Interviewer: What is the target, and where does the binder sit on it?

Designer: It is an Hpt domain-containing protein from Flavobacteriia, possibly just one domain of it. The site is mostly helical, with methionines and aromatic residues bordered by charged and polar side chains.

Interviewer: The target's sequence is: MSDNIPQEKLYDLQIIHQMCRGNHDQVEKMVAVFIIEVSKTIGDIESALSEKDFSRIKNLAHKVKPTLNYFGTVSLEKEVIEVESLLSKDFNINELQSKIATISDISKKVVDQLKSHFNL

The starting design, a 94-residue minibinder, is: MPERLTDEELEAIDEVMDRLAELMDRLDEDELDAVIDELRELIEAAPEEKREEYVAEMMYRVLPAASRNPDVLLRSNERLQDMAEEYREERRRR

In silico complex, binder last:
């Protein structure tokens, strides 16, 4: 229950903690990997956009969705789902650019929150 | 700050994970155990102090399976966490 928290928490590690059987050190290792890999994935999406490689954007978005779900990054997951949906039909390039900018912004906030919480 | 595995170590993991991804696409559960045994071999060739880092990297790379083959994710997590507990117990005995 995160109700009434003044700052919006952009992640939820409950599922990861269960997967690690409550081992805090293993959770921290998973978070450290997530920080690096999600930043790389979003950067790859941005590069693919600049190259107009839309099939690569769709593949990257599709692949990362389960990971975002398991780390409880609901706002980021929602935006990634919307990008994947947009790319499944005739899409407006300006709308795609705007969605990817939003993804980049949210991912940086998620990473900052995780780094702060774990002193990474 | 946890030290990440080297690029060479990550590449070795990714080669095995690429084969795991092909199994998810084909849904061949009979070969899943063989891939997990290969992951164990890779981890146990590594220095003992890195084995839990290997597990974390491998667990992270299995997460995409959740949307395509949840059983692969569940079985892989169970096996990888069993290994991590085994490695922690071995380190305590020393």
């Amino acid at each position: 229950m995160s109700d009434n928290i003044p700052q919006e928490k952009l992640y939820d590690l409950q599922i990861i903690h269960q997967m690690c059987r409550g081992n805090h050190d293993q959770v921290e290792k998973m978070v450290a990997v997530f920080i690096i890999e999600v930043s790389k994935t979003i950067g790859d999406i941005e590069s693919a956009l600049s190259e107009k490689d839309f099939s690569r954007i769709k593949n990257l978005a599709h692949k990362v969705k389960p990971t975002l779900n398991y780390f409880g990054t609901v706002s980021l997951e929602k935006e990634v789902i919307e990008v994947e949906s947009l790319l499944s039909k005739d899409f407006n390039i300006n709308e795609l650019q705007s969605k990817i900018a939003t993804i980049s912004d949210i991912s940086k906030k998620v990473v900052d929150q995780l780094k702060s919480h774990f002193n990474l | 700050m946890p030290e990440r595995l080297t690029d060479e170590e990550l590449e070795a993991i990714d080669e095995v994970m690429d084969r795991l991804a092909e199994l998810m696409d084909r849904l061949d559960e009979d070969e899943l155990d063989a891939v997990i045994d290969e992951l164990r071999e890779l981890i146990e060739a590594a220095p003992e102090e890195k084995r839990e880092e290997y597990v974390a990297e491998m667990m992270y790379r299995v997460l995409p399976a959740a949307s395509r083959n949840p059983d692969v994710l569940l079985r892989s997590n169970e096996r990888l966490q069993d290994m991590a507990e085994e490695y922690r117990e071995e380190r305590r005995r020393r």

How do they meet?

Designer: All structures and binding outcomes here come from a model, and none is measured. The binder's third helix lies across the target's M30, V33, F34 and F71, while its fourth runs past the target's Y70, M19 and R21. Each trial makes substitutions in the template, the best binder so far.

Interviewer: The first trial has M to I at position 1, E to N at position 52 and Y to H at position 60. What happens?

Designer: They are predicted to impair binding severely. In the template, M1 touches target L120, E52 meets target Q26 and K29, and Y60 nestles among target V33, F34, E37, T67 and F71. The variant cannot be placed reliably. Smaller, more polar histidine may suit that largely hydrophobic patch poorly, though its effect is not isolated.

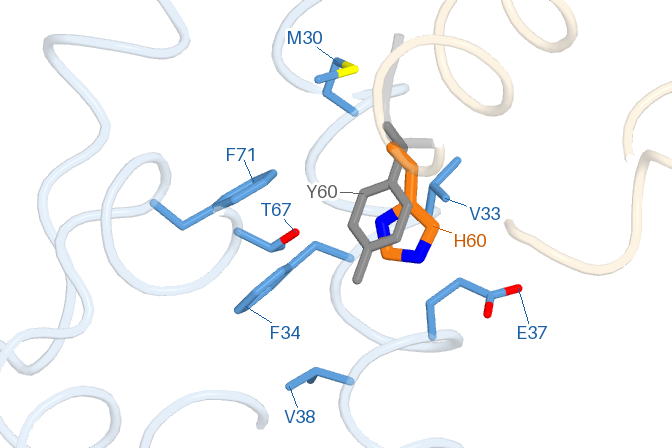
Y to H at position 60, overlaid on the template's pose near target V33, F34 and F71, with the old side chain gray, the new orange and target residues blue. These views use one predicted model apiece and draw its polar contacts as dashes; a bond that most other predictions lack is treated as absent in the text.

Interviewer: What about M to Q at position 59 and L to I at position 63?

Designer: This pair is predicted to improve binding, and it becomes the template. On the third helix, Q59 keeps methionine's contact with target M30 and adds a hydrogen bond to target Q26. I63 stays against target M19 and Y70 but trades T67 and F71 for P66. Either the amide's bond or the branched side chain's fit could account for the gain.

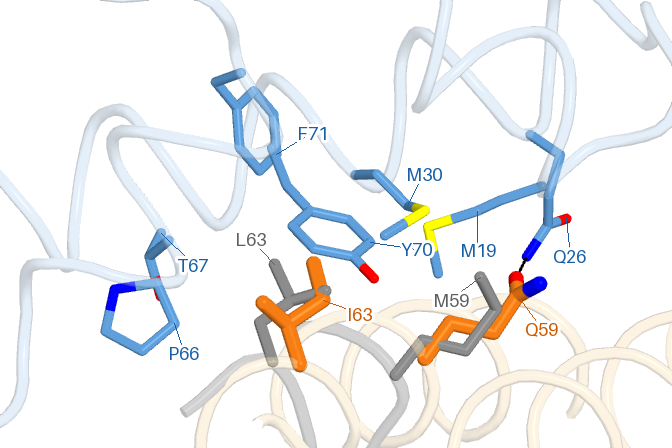
M to Q at position 59 and L to I at position 63, with target M19, Q26, M30, P66 and Y70.

Interviewer: And A to S at position 56, Y to W at position 60 and I to V at position 63?

Designer: That variant is far less likely to bind, by the model, and has no dependable placement. The template's A56 rests on target K29, while Y60 and I63 cover the hydrophobic patch. Tryptophan may crowd it, or valine underfill it.

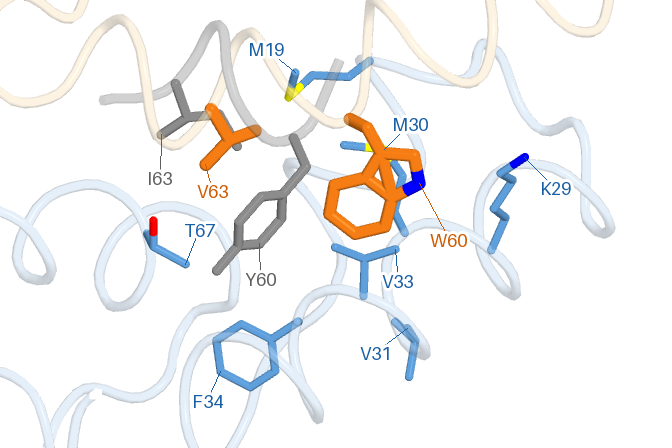
Y to W at position 60 and I to V at position 63, with target M19, M30, V33 and F34.

Interviewer: Next, E to T at position 52, E to D at position 53 and R to N at position 61?

Designer: These are predicted to be strongly deleterious. The template's E52 and E53 lie against target K29, and R61 forms a salt bridge with target E37. Uncharged asparagine cannot keep that bridge, but without a trustworthy structure the cause stays uncertain.

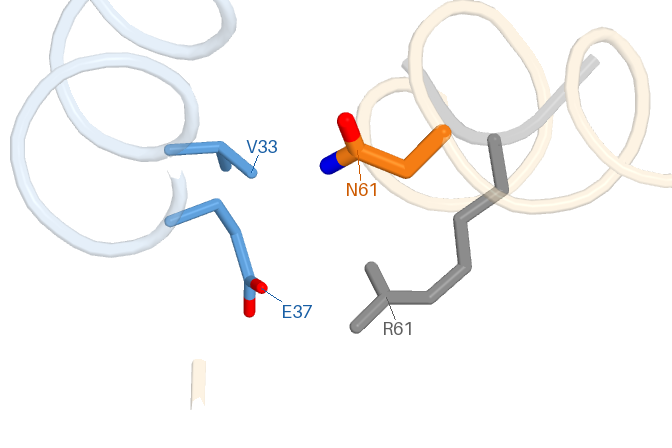
R to N at position 61, overlaid on the template's pose, with target V33 and E37.

Interviewer: How about E to D at position 57, Q to E at position 81 and E to Q at position 85?

Designer: They are predicted to impair binding. D57 still touches target V33, but E81 loses glutamine's hydrogen bond to the backbone of target C20, and Q85 reduces a salt bridge with target R21 to a hydrogen bond. Either fourth-helix change might be responsible.

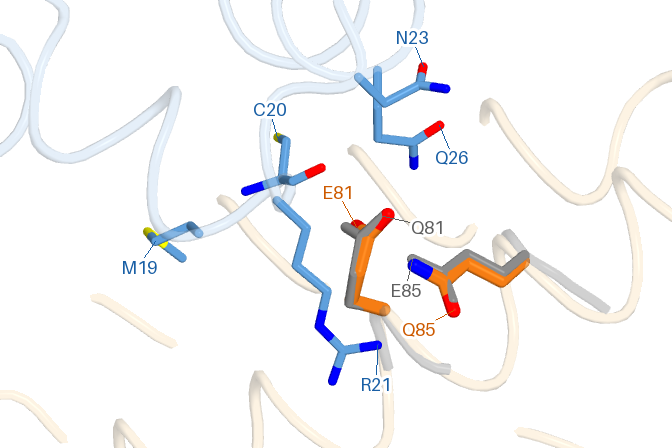
Q to E at position 81 and E to Q at position 85, with target C20 and R21.

Interviewer: What of E to I at position 3, M to V at position 24 and Q to M at position 81?

Designer: The set is predicted to be beneficial and joins the template. Positions 3 and 24 have no lasting target contact before or after. M81 lies against target C20 and R21 without glutamine's hydrogen bond, so that bond seems dispensable. Nonpolar packing may suit this spot, although the other substitutions could contribute.

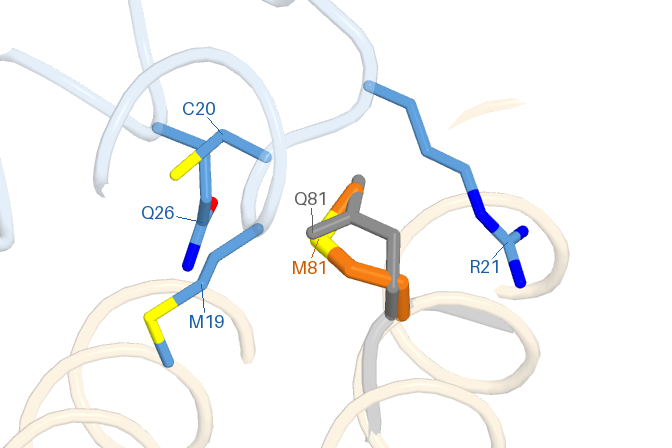
Q to M at position 81, with target C20 and R21.

Interviewer: Then P to K at position 70, L to V at position 73 and E to D at position 78?

Designer: They are predicted to be neutral, so the template stays. The binder's K70 just grazes target Y70, and V73 touches that ring as leucine does. D78 preserves the backbone hydrogen bond and salt bridge to target R21.

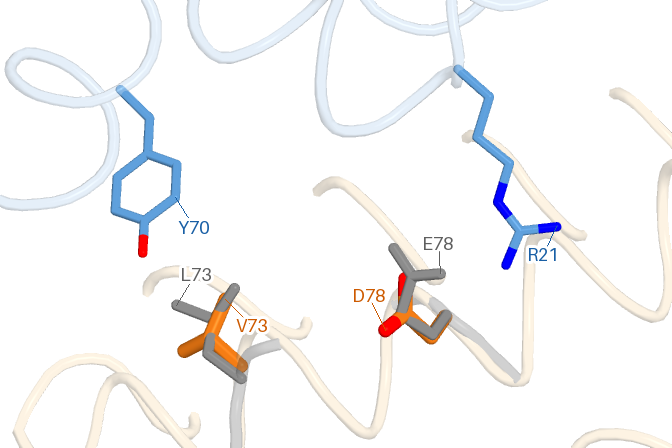
L to V at position 73 and E to D at position 78, with target Y70 and R21.

Interviewer: And M to V at position 1 with S to G at position 67?

Designer: By the model, binding is about equally likely. Neither residue at position 1 holds onto the target here. Glycine removes the binder loop's contact with target P66, which appears to matter little.

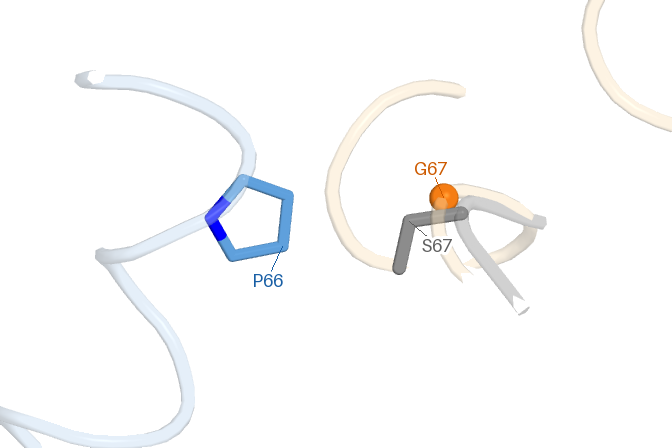
S to G at position 67, with target P66.

Interviewer: What follows from A to Y at position 56, E to I at position 57 and Y to K at position 60?

Designer: Binding becomes far less likely, by the model, and no reliable arrangement emerges. The template's small A56 sits against target K29 and M30, where tyrosine may not fit. K60 would also bring a charge toward target F34 and F71.

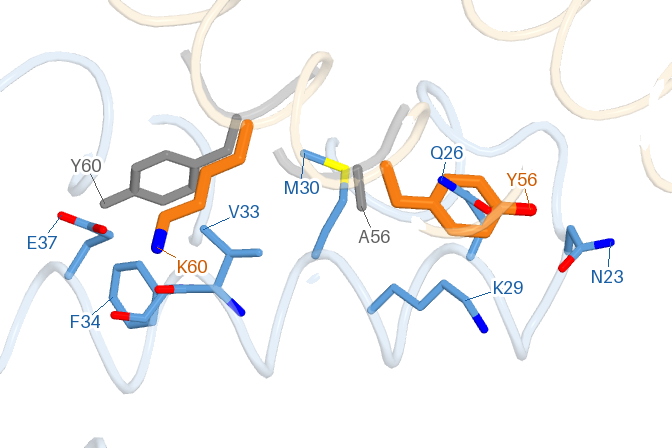
A to Y at position 56 and Y to K at position 60, overlaid on the template's pose, with target K29, M30 and F34.

Interviewer: How about I to L at position 63 and R to Q at position 88?

Designer: The pair is predicted to be neutral. L63 keeps target M19 and Y70, exchanging P66 for F71, while position 88 moves its hydrogen bond from target Q26 to N23. Restoring leucine costs little here, hinting that Q59 matters more in the earlier gain.

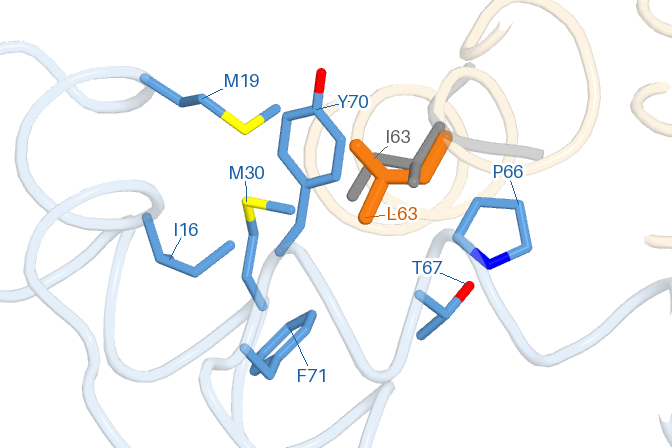
I to L at position 63, with target M19, P66, Y70 and F71.

Interviewer: Next, Y to L at position 60, E to D at position 78 and R to Q at position 88?

Designer: Predicted binding is essentially unchanged. L60 loses target T67 but still covers V33, F34, E37 and F71, suggesting that hydrophobic bulk can serve without a ring. D78 holds target R21, and Q88 hydrogen-bonds to target N23 and Q26.

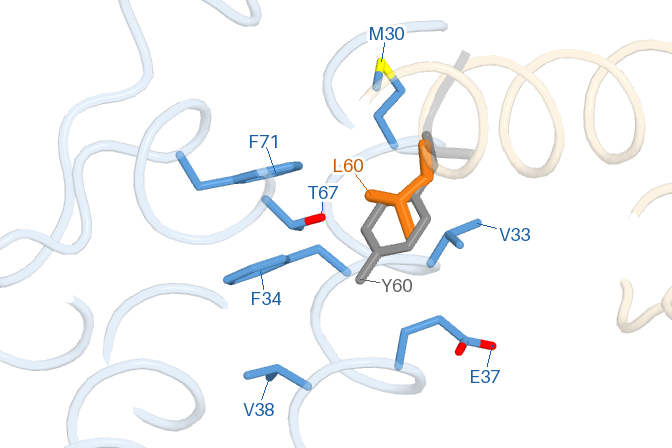
Y to L at position 60, with target V33, F34, T67 and F71.

Interviewer: And R to G at position 4, M to A at position 17 and L to V at position 73?

Designer: These are predicted to be neutral. G4 gives up contact with target I36 and a salt bridge to target E37, so that loop's grip seems optional. Position 17 stays off the interface, and V73 still meets target Y70.

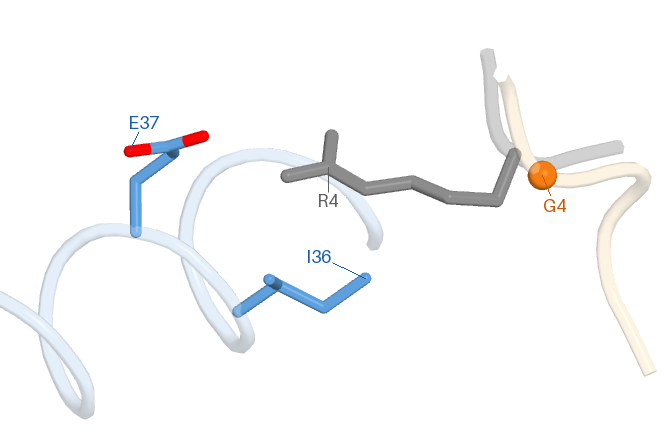
R to G at position 4, with target I36 and E37.

Interviewer: What about I to W at position 63, M to W at position 81 and E to R at position 85?

Designer: They are predicted to impair binding greatly, leaving no credible placement. Tryptophans may be too large where I63 meets target M19, P66 and Y70, and where M81 meets target C20 and R21. R85 would also replace a salt bridge to target R21 with repulsion.

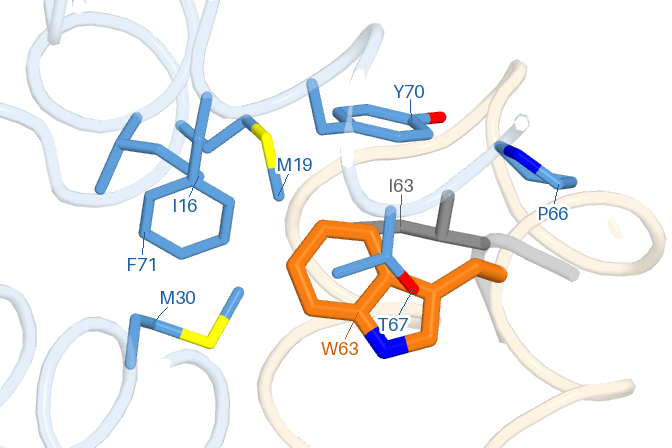
I to W at position 63, with target M19, P66 and Y70.

Interviewer: Then E to Q at position 53 and E to D at position 78?

Designer: The variant is about as likely to bind as the template, by the model. Q53 loses the salt bridge to target K29 and only brushes it, apparently at little cost. D78 again keeps its bonds to target R21.

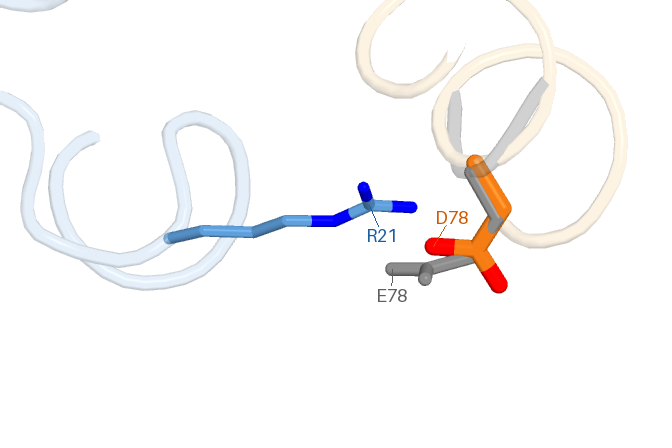
E to D at position 78, with target R21.

Interviewer: How do L to I at position 73 and E to Y at position 85 fare?

Designer: They are predicted to be highly deleterious, with no reliable structure. The template's L73 touches target Y70, and E85 pairs with target R21. Since position 73 tolerates valine, swapping the acid for a bulky ring is the likelier cause.

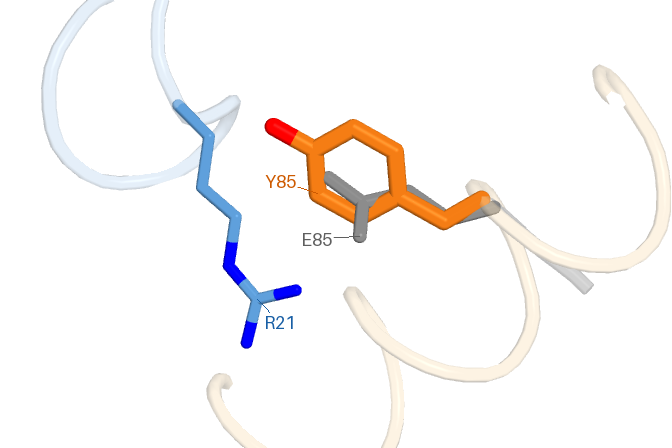
E to Y at position 85, overlaid on the template's pose, with target R21.

Interviewer: And E to M at position 52, D to T at position 82 and E to D at position 85?

Designer: The predicted effect is neutral. M52 keeps the contact with target K29 and the backbone hydrogen bond to target Q26. T82 trades a salt bridge with target R21 for a hydrogen bond, while D85 retains its bridge. Charge seems more important than length at position 85.

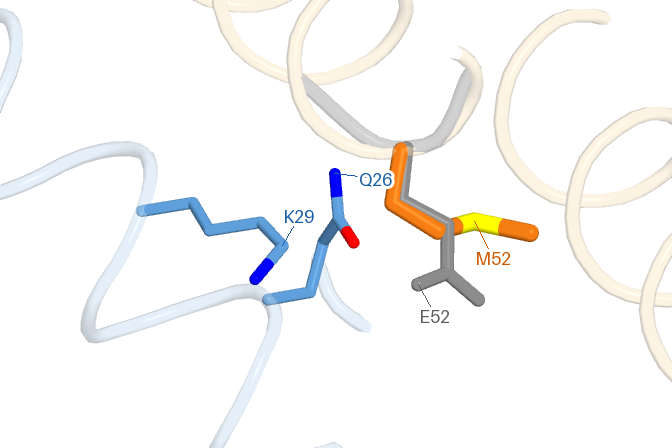
E to M at position 52, with target Q26 and K29.

Interviewer: What of N to Y at position 77 and M to E at position 81?

Designer: This variant is much less likely to bind, by the model, and it sits differently. The template's N77 hydrogen-bonds to the backbone of target M19, whereas Y77 lands on target V33 and E37. E81 loses methionine's contacts with target C20 and R21. The larger ring or the added charge may dislodge the fourth helix.

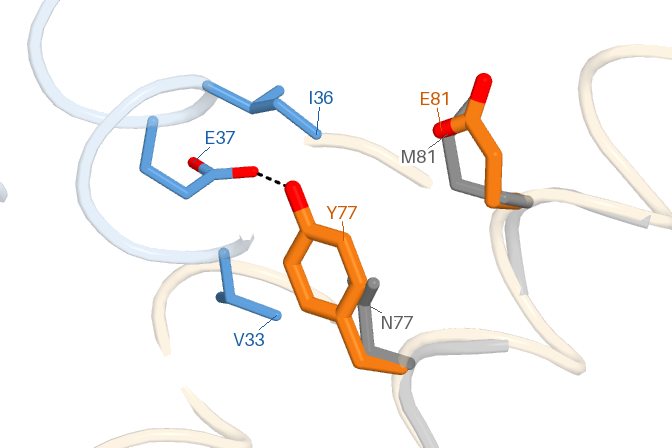
N to Y at position 77 and M to E at position 81, with the old binder overlaid on the new pose and target V33, I36 and E37.

Interviewer: And P to N at position 2 with Y to F at position 60?

Designer: They are predicted to be neutral. N2 stays on target A32, exchanging L120 for K29. F60 touches the same target residues as tyrosine, so the hydroxyl appears unnecessary.

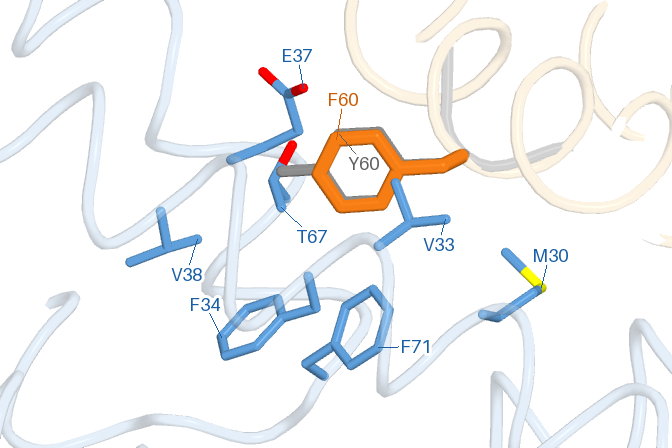
Y to F at position 60, with target V33, F34, T67 and F71.

Interviewer: Which design is best overall?

Designer: The template from the sixth trial, which is more likely to bind than the start, by the model. It carries E to I at position 3, M to V at position 24, M to Q at position 59, L to I at position 63 and Q to M at position 81.

Its sequence is: MPIRLTDEELEAIDEVMDRLAELVDRLDEDELDAVIDELRELIEAAPEEKREEYVAEMQYRVIPAASRNPDVLLRSNERLMDMAEEYREERRRR

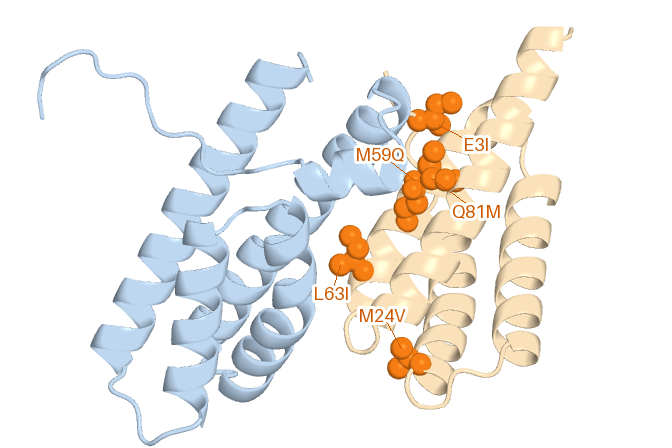
The final complex, with the target pale blue, the binder pale orange and side chains that differ from the start as orange spheres.

Interviewer: So what does this target want from a binder?

Designer: Substitutions come in groups, so individual roles are inferred. On the third helix, the predictions favor tyrosine, phenylalanine or leucine at position 60, against target V33, F34 and F71. Around it, they favor isoleucine or leucine at 63, glutamine at 59 to reach target Q26, alanine at 56 and possibly arginine at 61.

On the fourth helix, they favor asparagine at 77 for the backbone of target M19, methionine at 81, and an acid at 85 facing target R21. Either acid serves at 78, and binder positions 4, 67, 82 and 88 look more forgiving.

The predictions argue against histidine, lysine or tryptophan at 60, large rings at 56, 63, 77 or 81, glutamate at 81, and losing the negative charge at 85.